The target is the bacterial transcriptional regulator MraZ.

Target sequence: MYFRGRSHRSLDNKGRVMLPTAFRDILLSRSEGGNLVLTTYDRCVMGYPLPDWEEFEQKFHRLKNPSLKLRHFRRLVIGGAEEIVVDKQGRIRIPADHVAYGGLQKDIVIVGQGSKFEIWDKTRFEDLMTLNFDDVADELTESGIDFPI

Starting binder: SLKEELEARQDILDDAVAAVLKKVDGILKGAGFSQDQRDDIAEEVLKQFNPESNALEDEDEALLAAEERNQ

This is the structural model for those sequences.
Amino acid sequence: MYFRGRSHRSLDNKGRVMLPTAFRDILLSRSEGGNLVLTTYDRCVMGYPLPDWEEFEQKFHRLKNPSLKLRHFRRLVIGGAEEIVVDKQGRIRIPADHVAYGGLQKDIVIVGQGSKFEIWDKTRFEDLMTLNFDDVADELTESGIDFPI
Amino acid sequence: SLKEELEARQDILDDAVAAVLKKVDGILKGAGFSQDQRDDIAEEVLKQFNPESNALEDEDEALLAAEERNQ
């Protein structure tokens, strides 16, 4: 099962947000208790089922002679990772430093990305929609993806 | 201890809110509301149990948004 779709949610004054029911169901199918990991990258907060994150984390630890940039990436993404529990009402509490990193205000968008999901500030997410995609078809073809667009 | 008593009361409240959400969801599902609509309404119900918000104004806005999506 894949995380798909966009869900417009509200962040409360305690940093909590209700997950879409479909995303909670995926978490419960992939993780005991529905536990997940949040971390920060690419101007947003990323969410992974806990077992999926643990697999990624092991791969990072096996890297040999990482470049300076890769070591800094580890500090941000691995060092920023926090294990999160979904509460009885289906909410997660986003850590304060993640809220700050993502610039999260009251209005947020939860975006499915296949094996993970993302939490975006609504305004910041809308700014992405002004990007030019004229060369995307060429890039997809060069990557071996036959997607009809 | 006082901390243990407050935590026990919070657990009871959390269970009661979860029960309200489940009952509301069942009613809405039986009435044919989509999952997206039910999620919007569940979010608004949760806001009613957060006294720091202006819940009545938020509830009206959420209900109107859900109705527009249904049409």
């Amino acid at each position: 099962m894949y995380f798909r779709g966009r869900s417009h949610r509200s962040l409360d004054n305690k940093g909590r947000v209700m997950l879409p029911t479909a995303f909670r169901d995926i978490l419960l199918s992939r993780s005991e208790g529905g536990n997940l990991v949040l971390t920060t990258y690419d101007r947003c907060v990323m969410g992974y089922p806990l077992p999926d994150w643990e697999e990624f984390e092991q791969k990072f630890h096996r890297l040999k002679n990482p470049s300076l940039k890769l070591r800094h990436f580890r500090r941000l993404v691995i060092g920023g990772a926090e294990e999160i529990v979904v509460d009885k009402q289906g909410r997660i509490r986003i850590p304060a430093d993640h809220v700050a990193y993502g610039g999260l205000q009251k209005d947020i968008v939860i975006v499915g990305q296949g094996s993970k999901f993302e939490i975006w500030d609504k305004t910041r997410f809308e700014d992405l929609m002004t990007l030019n995609f004229d060369d995307v078809a060429d890039e997809l073809t060069e990557s071996g993806i036959d997607f009809p667009i | 201890s006082l901390k243990e008593e407050l935590e026990a009361r919070q657990d009871i409240l959390d269970d009661a809110v979860a029960a309200v959400l489940k009952k509301v969801d069942g009613i809405l599902k039986g009435a044919g509301f989509s999952q997206d609509q039910r999620d919007d309404i569940a979010e608004e119900v949760l806001k009613q149990f957060n006294p720091e918000s202006n819940a009545l104004e938020d509830e009206d806005e959420a209900l109107l948004a859900a109705e527009e999506r249904n049409q």

All structures and binding changes here were computed, not measured.

## Design 1

Swapping the binder's aspartate 39 to asparagine and alanine 42 to methionine was computed to be highly unfavorable. Asn39 kept the hydrogen bonds to the target's Arg9 and Thr21, and Met42 still lay against target Met18. Binder Lys47 lost its hydrogen bond to target Ser10, but the contacts hardly explained so large a drop.

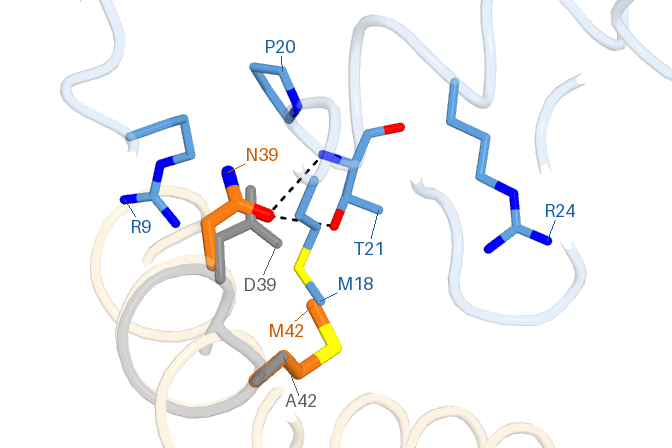
Aspartate 39 to asparagine and alanine 42 to methionine near target Arg9, Met18 and Thr21, with old side chains gray, new ones orange and target residues blue. Throughout, dashed lines are the polar contacts of just the one model drawn; only those that persist from model to model count as bonds in the text.

## Design 2

Aspartate 14 to glutamine, valine 17 to isoleucine, leucine 21 to glutamate and leucine 46 to phenylalanine gave a far poorer predicted binder. All four original residues had touched the target's Gln89. The new complex could not be modelled reliably, leaving the cause open.

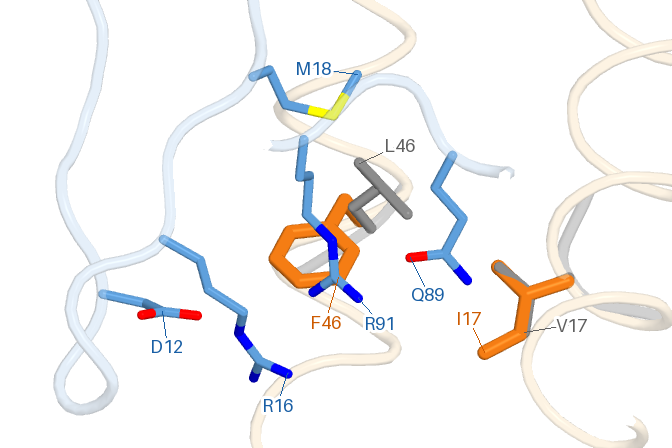
Leucine 46 to phenylalanine and valine 17 to isoleucine, with target Met18, Gln89 and Arg91.

## Design 3

Alanine 42 to leucine and serine 53 to aspartate were predicted to stabilize the complex, and this design became the current lead. Leu42, like alanine, rested on target Met18. Whereas Ser53 had lacked a steady partner, Asp53 formed salt bridges with the target's Lys14 and Arg16 and hydrogen-bonded to its Asn13. These plausibly outweighed repulsion from target Asp12.

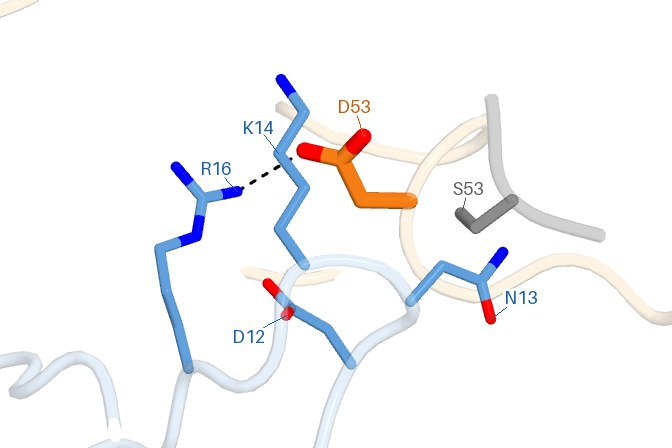
Serine 53 to aspartate beside target Asp12, Asn13, Lys14 and Arg16, with the old binder overlaid on the new pose.

## Design 4

Aspartate 15 to glycine, leucine 46 to phenylalanine, lysine 47 to alanine and alanine 55 to serine had a strongly negative predicted effect. No trustworthy pose emerged. The swaps removed side chains that had bonded to the target's Lys88 and Ser10, and glycine may also have loosened the first helix.

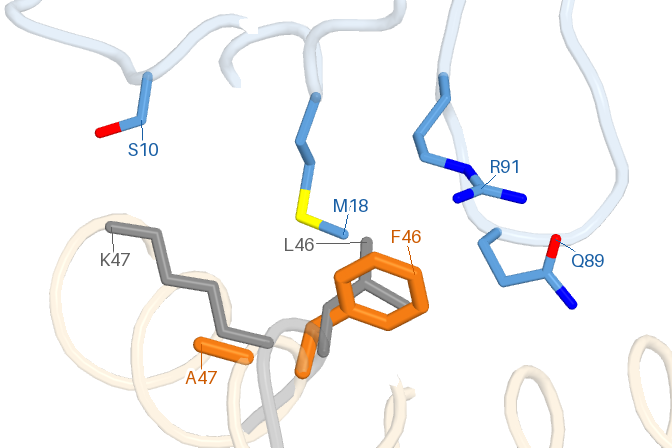
Leucine 46 to phenylalanine and lysine 47 to alanine, with target Ser10, Met18, Gln89 and Arg91.

## Design 5

Valine 17 to isoleucine, glutamine 35 to glutamate, leucine 46 to glutamine and glutamate 52 to isoleucine proved superior by the score, and all four passed into the current lead. Gln46 hydrogen-bonded to target Gln89, which leucine had only leaned on, and Ile17 kept its packing there. Binder Asp53 now engaged the target's Arg16, Arg91 and Gln89. This polar network may have offset Glu35 lying near target Asp25 and position 52 losing its backbone bond to target Asn13.

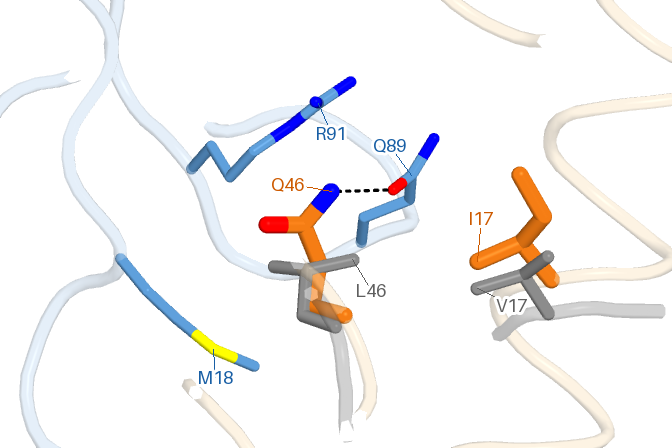
Leucine 46 to glutamine and valine 17 to isoleucine, with target Met18, Gln89 and Arg91.

## Design 6

Asparagine 50 to alanine and aspartate 53 to leucine were predicted to destabilize the complex severely. Asn50 had only grazed the target, so the likelier cause was uncharged Leu53, which gave up the salt bridges to target Arg16 and Arg91.

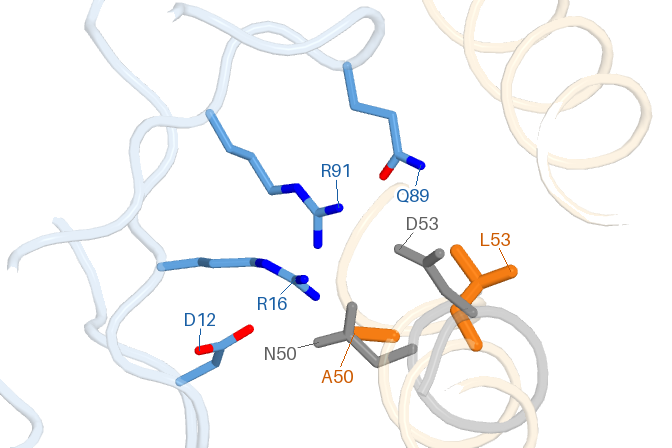
Aspartate 53 to leucine and asparagine 50 to alanine, with target Asp12, Arg16, Gln89 and Arg91.

## Design 7

Leucine 21 to histidine, glutamate 35 to aspartate, glutamine 46 to glutamate and asparagine 50 to histidine were far inferior by the score. Glu46 gained a salt bridge to target Arg91, but lost the hydrogen bond to target Gln89 and sat near the target's negative Asp12. His21 and Asp35 also surrendered packing contacts.

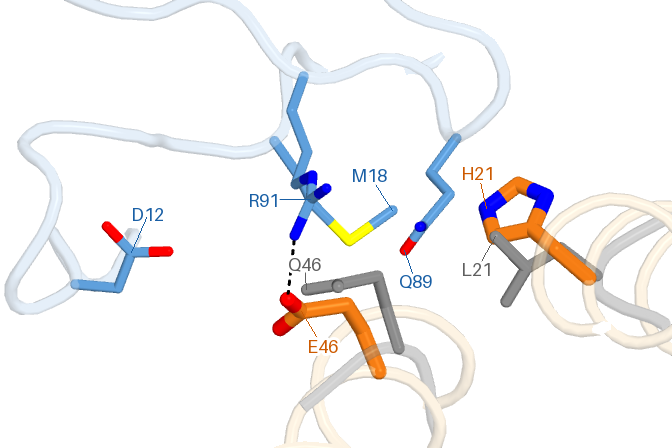
Glutamine 46 to glutamate and leucine 21 to histidine, with target Asp12, Gln89 and Arg91.

## Design 8

With aspartate 11 to leucine and aspartate 15 to tyrosine, the predicted effect was about neutral, and the current lead stood. Both new residues lay against target Lys88, whose long hydrocarbon stem perhaps offered enough packing to replace Asp15's salt bridge.

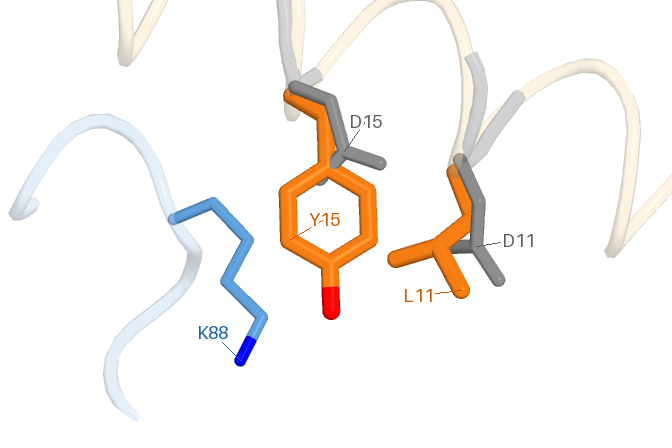
Aspartate 15 to tyrosine and aspartate 11 to leucine beside target Lys88.

## Design 9

Isoleucine 17 to leucine and glutamate 43 to lysine made a much poorer predicted binder. Leu17 preserved the contact with target Gln89, so the charge reversal was the stronger suspect. Lys43 put a positive charge beside target Arg9, whose salt bridges to binder positions 40 and 43 disappeared, although binder Asp39 gained one.

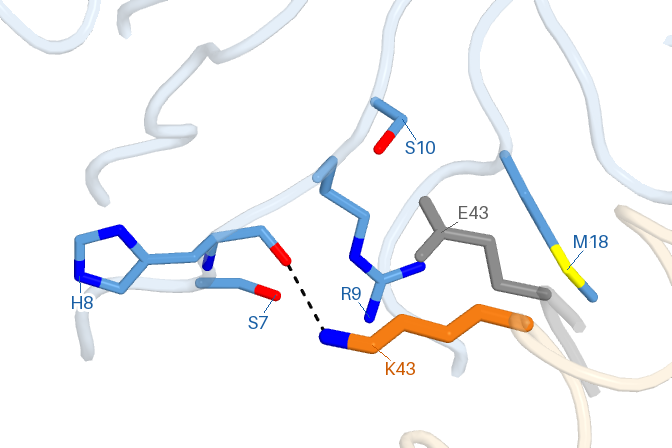
Glutamate 43 to lysine, with target His8, Arg9 and Ser10.

## Design 10

Aspartate 11 to phenylalanine and asparagine 54 to glutamine were computed to be unfavorable. Phe11 found no lasting partner. Asn54 had lain against target Lys14 and hydrogen-bonded to target Arg16, and the longer glutamine did neither. Binder Asp53 also lost Arg16, suggesting a disturbed network.

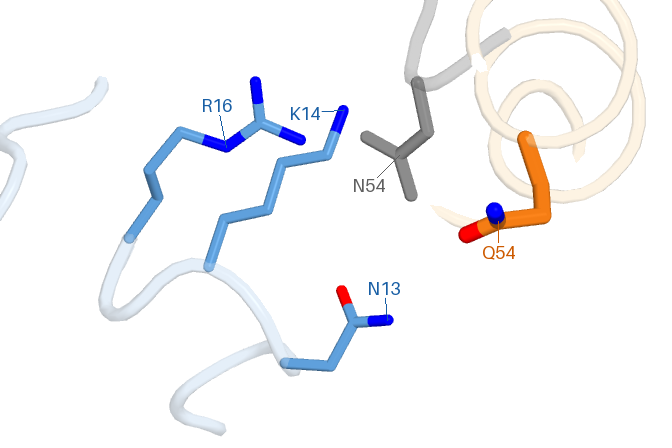
Asparagine 54 to glutamine, with target Asn13, Lys14 and Arg16.

## Design 11

For aspartate 39 to alanine, glutamine 46 to asparagine, asparagine 50 to aspartate and aspartate 58 to glutamate, the predicted effect was sharply negative. The binder's placement was too uncertain to read contacts. Alanine could not have supplied side-chain hydrogen bonds to target Thr21, but no single swap could be blamed.

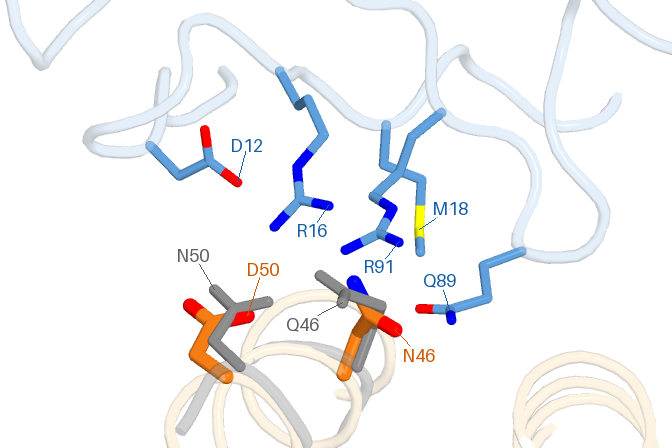
Glutamine 46 to asparagine and asparagine 50 to aspartate, with target Asp12, Gln89 and Arg91.

## Design 12

Glutamine 46 to aspartate and asparagine 50 to tyrosine were predicted to destabilize the complex greatly. Tyr50 settled against target Asp12. Asp46 paired with target Arg91, while binder positions 46 and 53 both lost their hydrogen bonds to target Gln89. As in design 7, the added salt bridge apparently could not cover the losses.

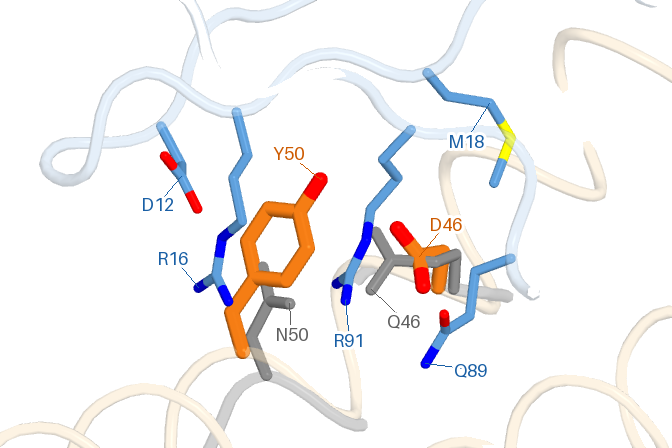
Glutamine 46 to aspartate and asparagine 50 to tyrosine, with target Asp12, Met18, Gln89 and Arg91.

## Design 13

Glutamate 35 to valine, aspartate 40 to asparagine, glutamate 43 to aspartate and aspartate 53 to glutamate came out inferior by the score. Glu53 retained aspartate's bonds. The trouble more likely lay at target Arg9, where neutral Asn40 and shorter Asp43 both lost salt bridges, with only binder Asp39 stepping in.

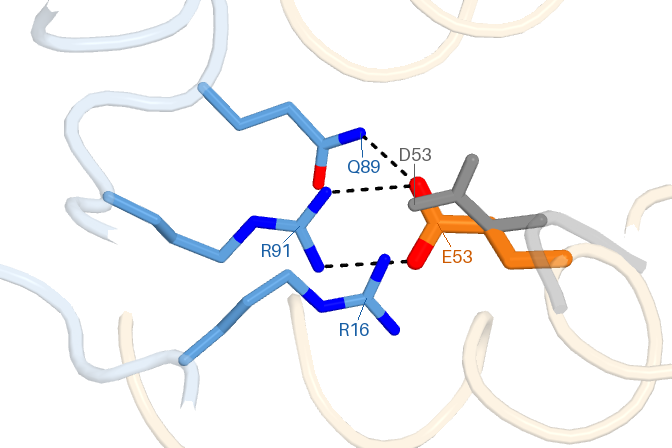
Aspartate 53 to glutamate, with target Arg16, Gln89 and Arg91.

## Design 14

Isoleucine 17 to valine, glutamate 35 to glutamine, aspartate 53 to leucine and aspartate 60 to asparagine yielded a poorer predicted binder. Gln35 removed the like-charge pairing with target Asp25, but Leu53 again forfeited the bridges to the target's Arg16 and Arg91, probably the greater cost.

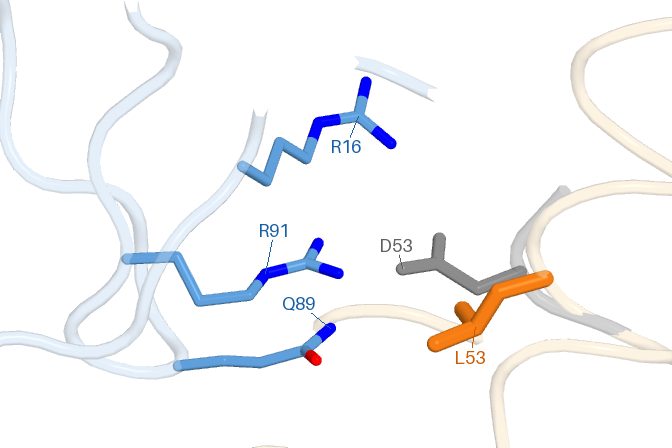
Aspartate 53 to leucine, with target Arg16, Gln89 and Arg91.

## Design 15

Aspartate 15 to glutamate, aspartate 40 to serine, leucine 42 to asparagine and aspartate 53 to phenylalanine were computed to be very unfavorable. Glu15 still paired with target Lys88. However, Ser40 let go of the target's Arg9, Asn42 scarcely reached its Met18, and Phe53 merely brushed the arginines that aspartate had held.

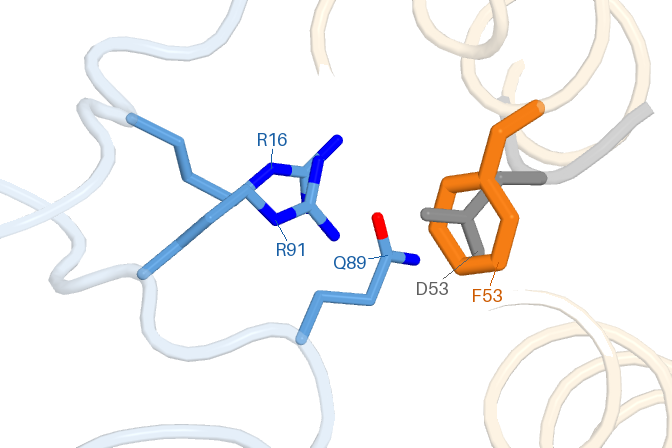
Aspartate 53 to phenylalanine, with target Arg16, Gln89 and Arg91.

## Design 16

Isoleucine 17 to valine and glutamine 46 to asparagine had a negative predicted effect. Both residues touched target Gln89, but Asn46 lacked glutamine's hydrogen bond to it and the packing against target Arg91. The amide was perhaps one carbon too short.

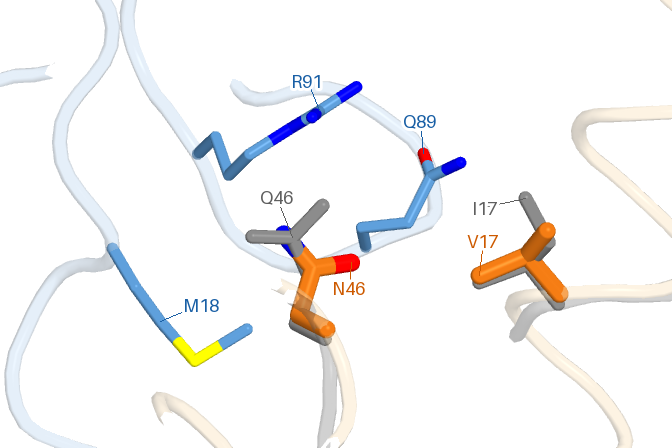
Glutamine 46 to asparagine and isoleucine 17 to valine, with target Met18, Gln89 and Arg91.

## What MraZ asks of a binder

Design 5, which included the swaps from design 3, was the best overall. It had a confidently modelled interface and was a far better predicted binder than the start.

Final binder: SLKEELEARQDILDDAIAAVLKKVDGILKGAGFSEDQRDDILEEVQKQFNPIDNALEDEDEALLAAEERNQ

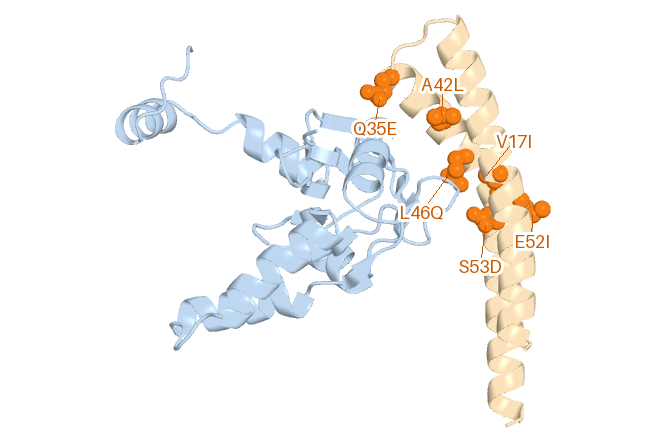
The final complex, with the target pale blue, the binder pale orange and side chains that differ from the start as orange spheres.

Because swaps always came in groups, the lessons for individual positions are inferences. The predictions favored acidic side chains on the binder's second helix: position 53 facing the target's Arg16 and Arg91, and Asp40 and Glu43 facing its Arg9. They also favored binder Asp39 at target Thr21, Asn54 at target Arg16, and a long, neutral Gln46 bonding to target Gln89. Nonpolar binder residues suited positions 17 and 21, against target Gln89, and position 42, against target Met18. Beside target Lys88, either charge pairing or packing appeared acceptable.

The predictions argued against designs with a hydrophobic residue at binder position 53, a positive charge at 43, or an acidic, aromatic or shortened side chain at 46.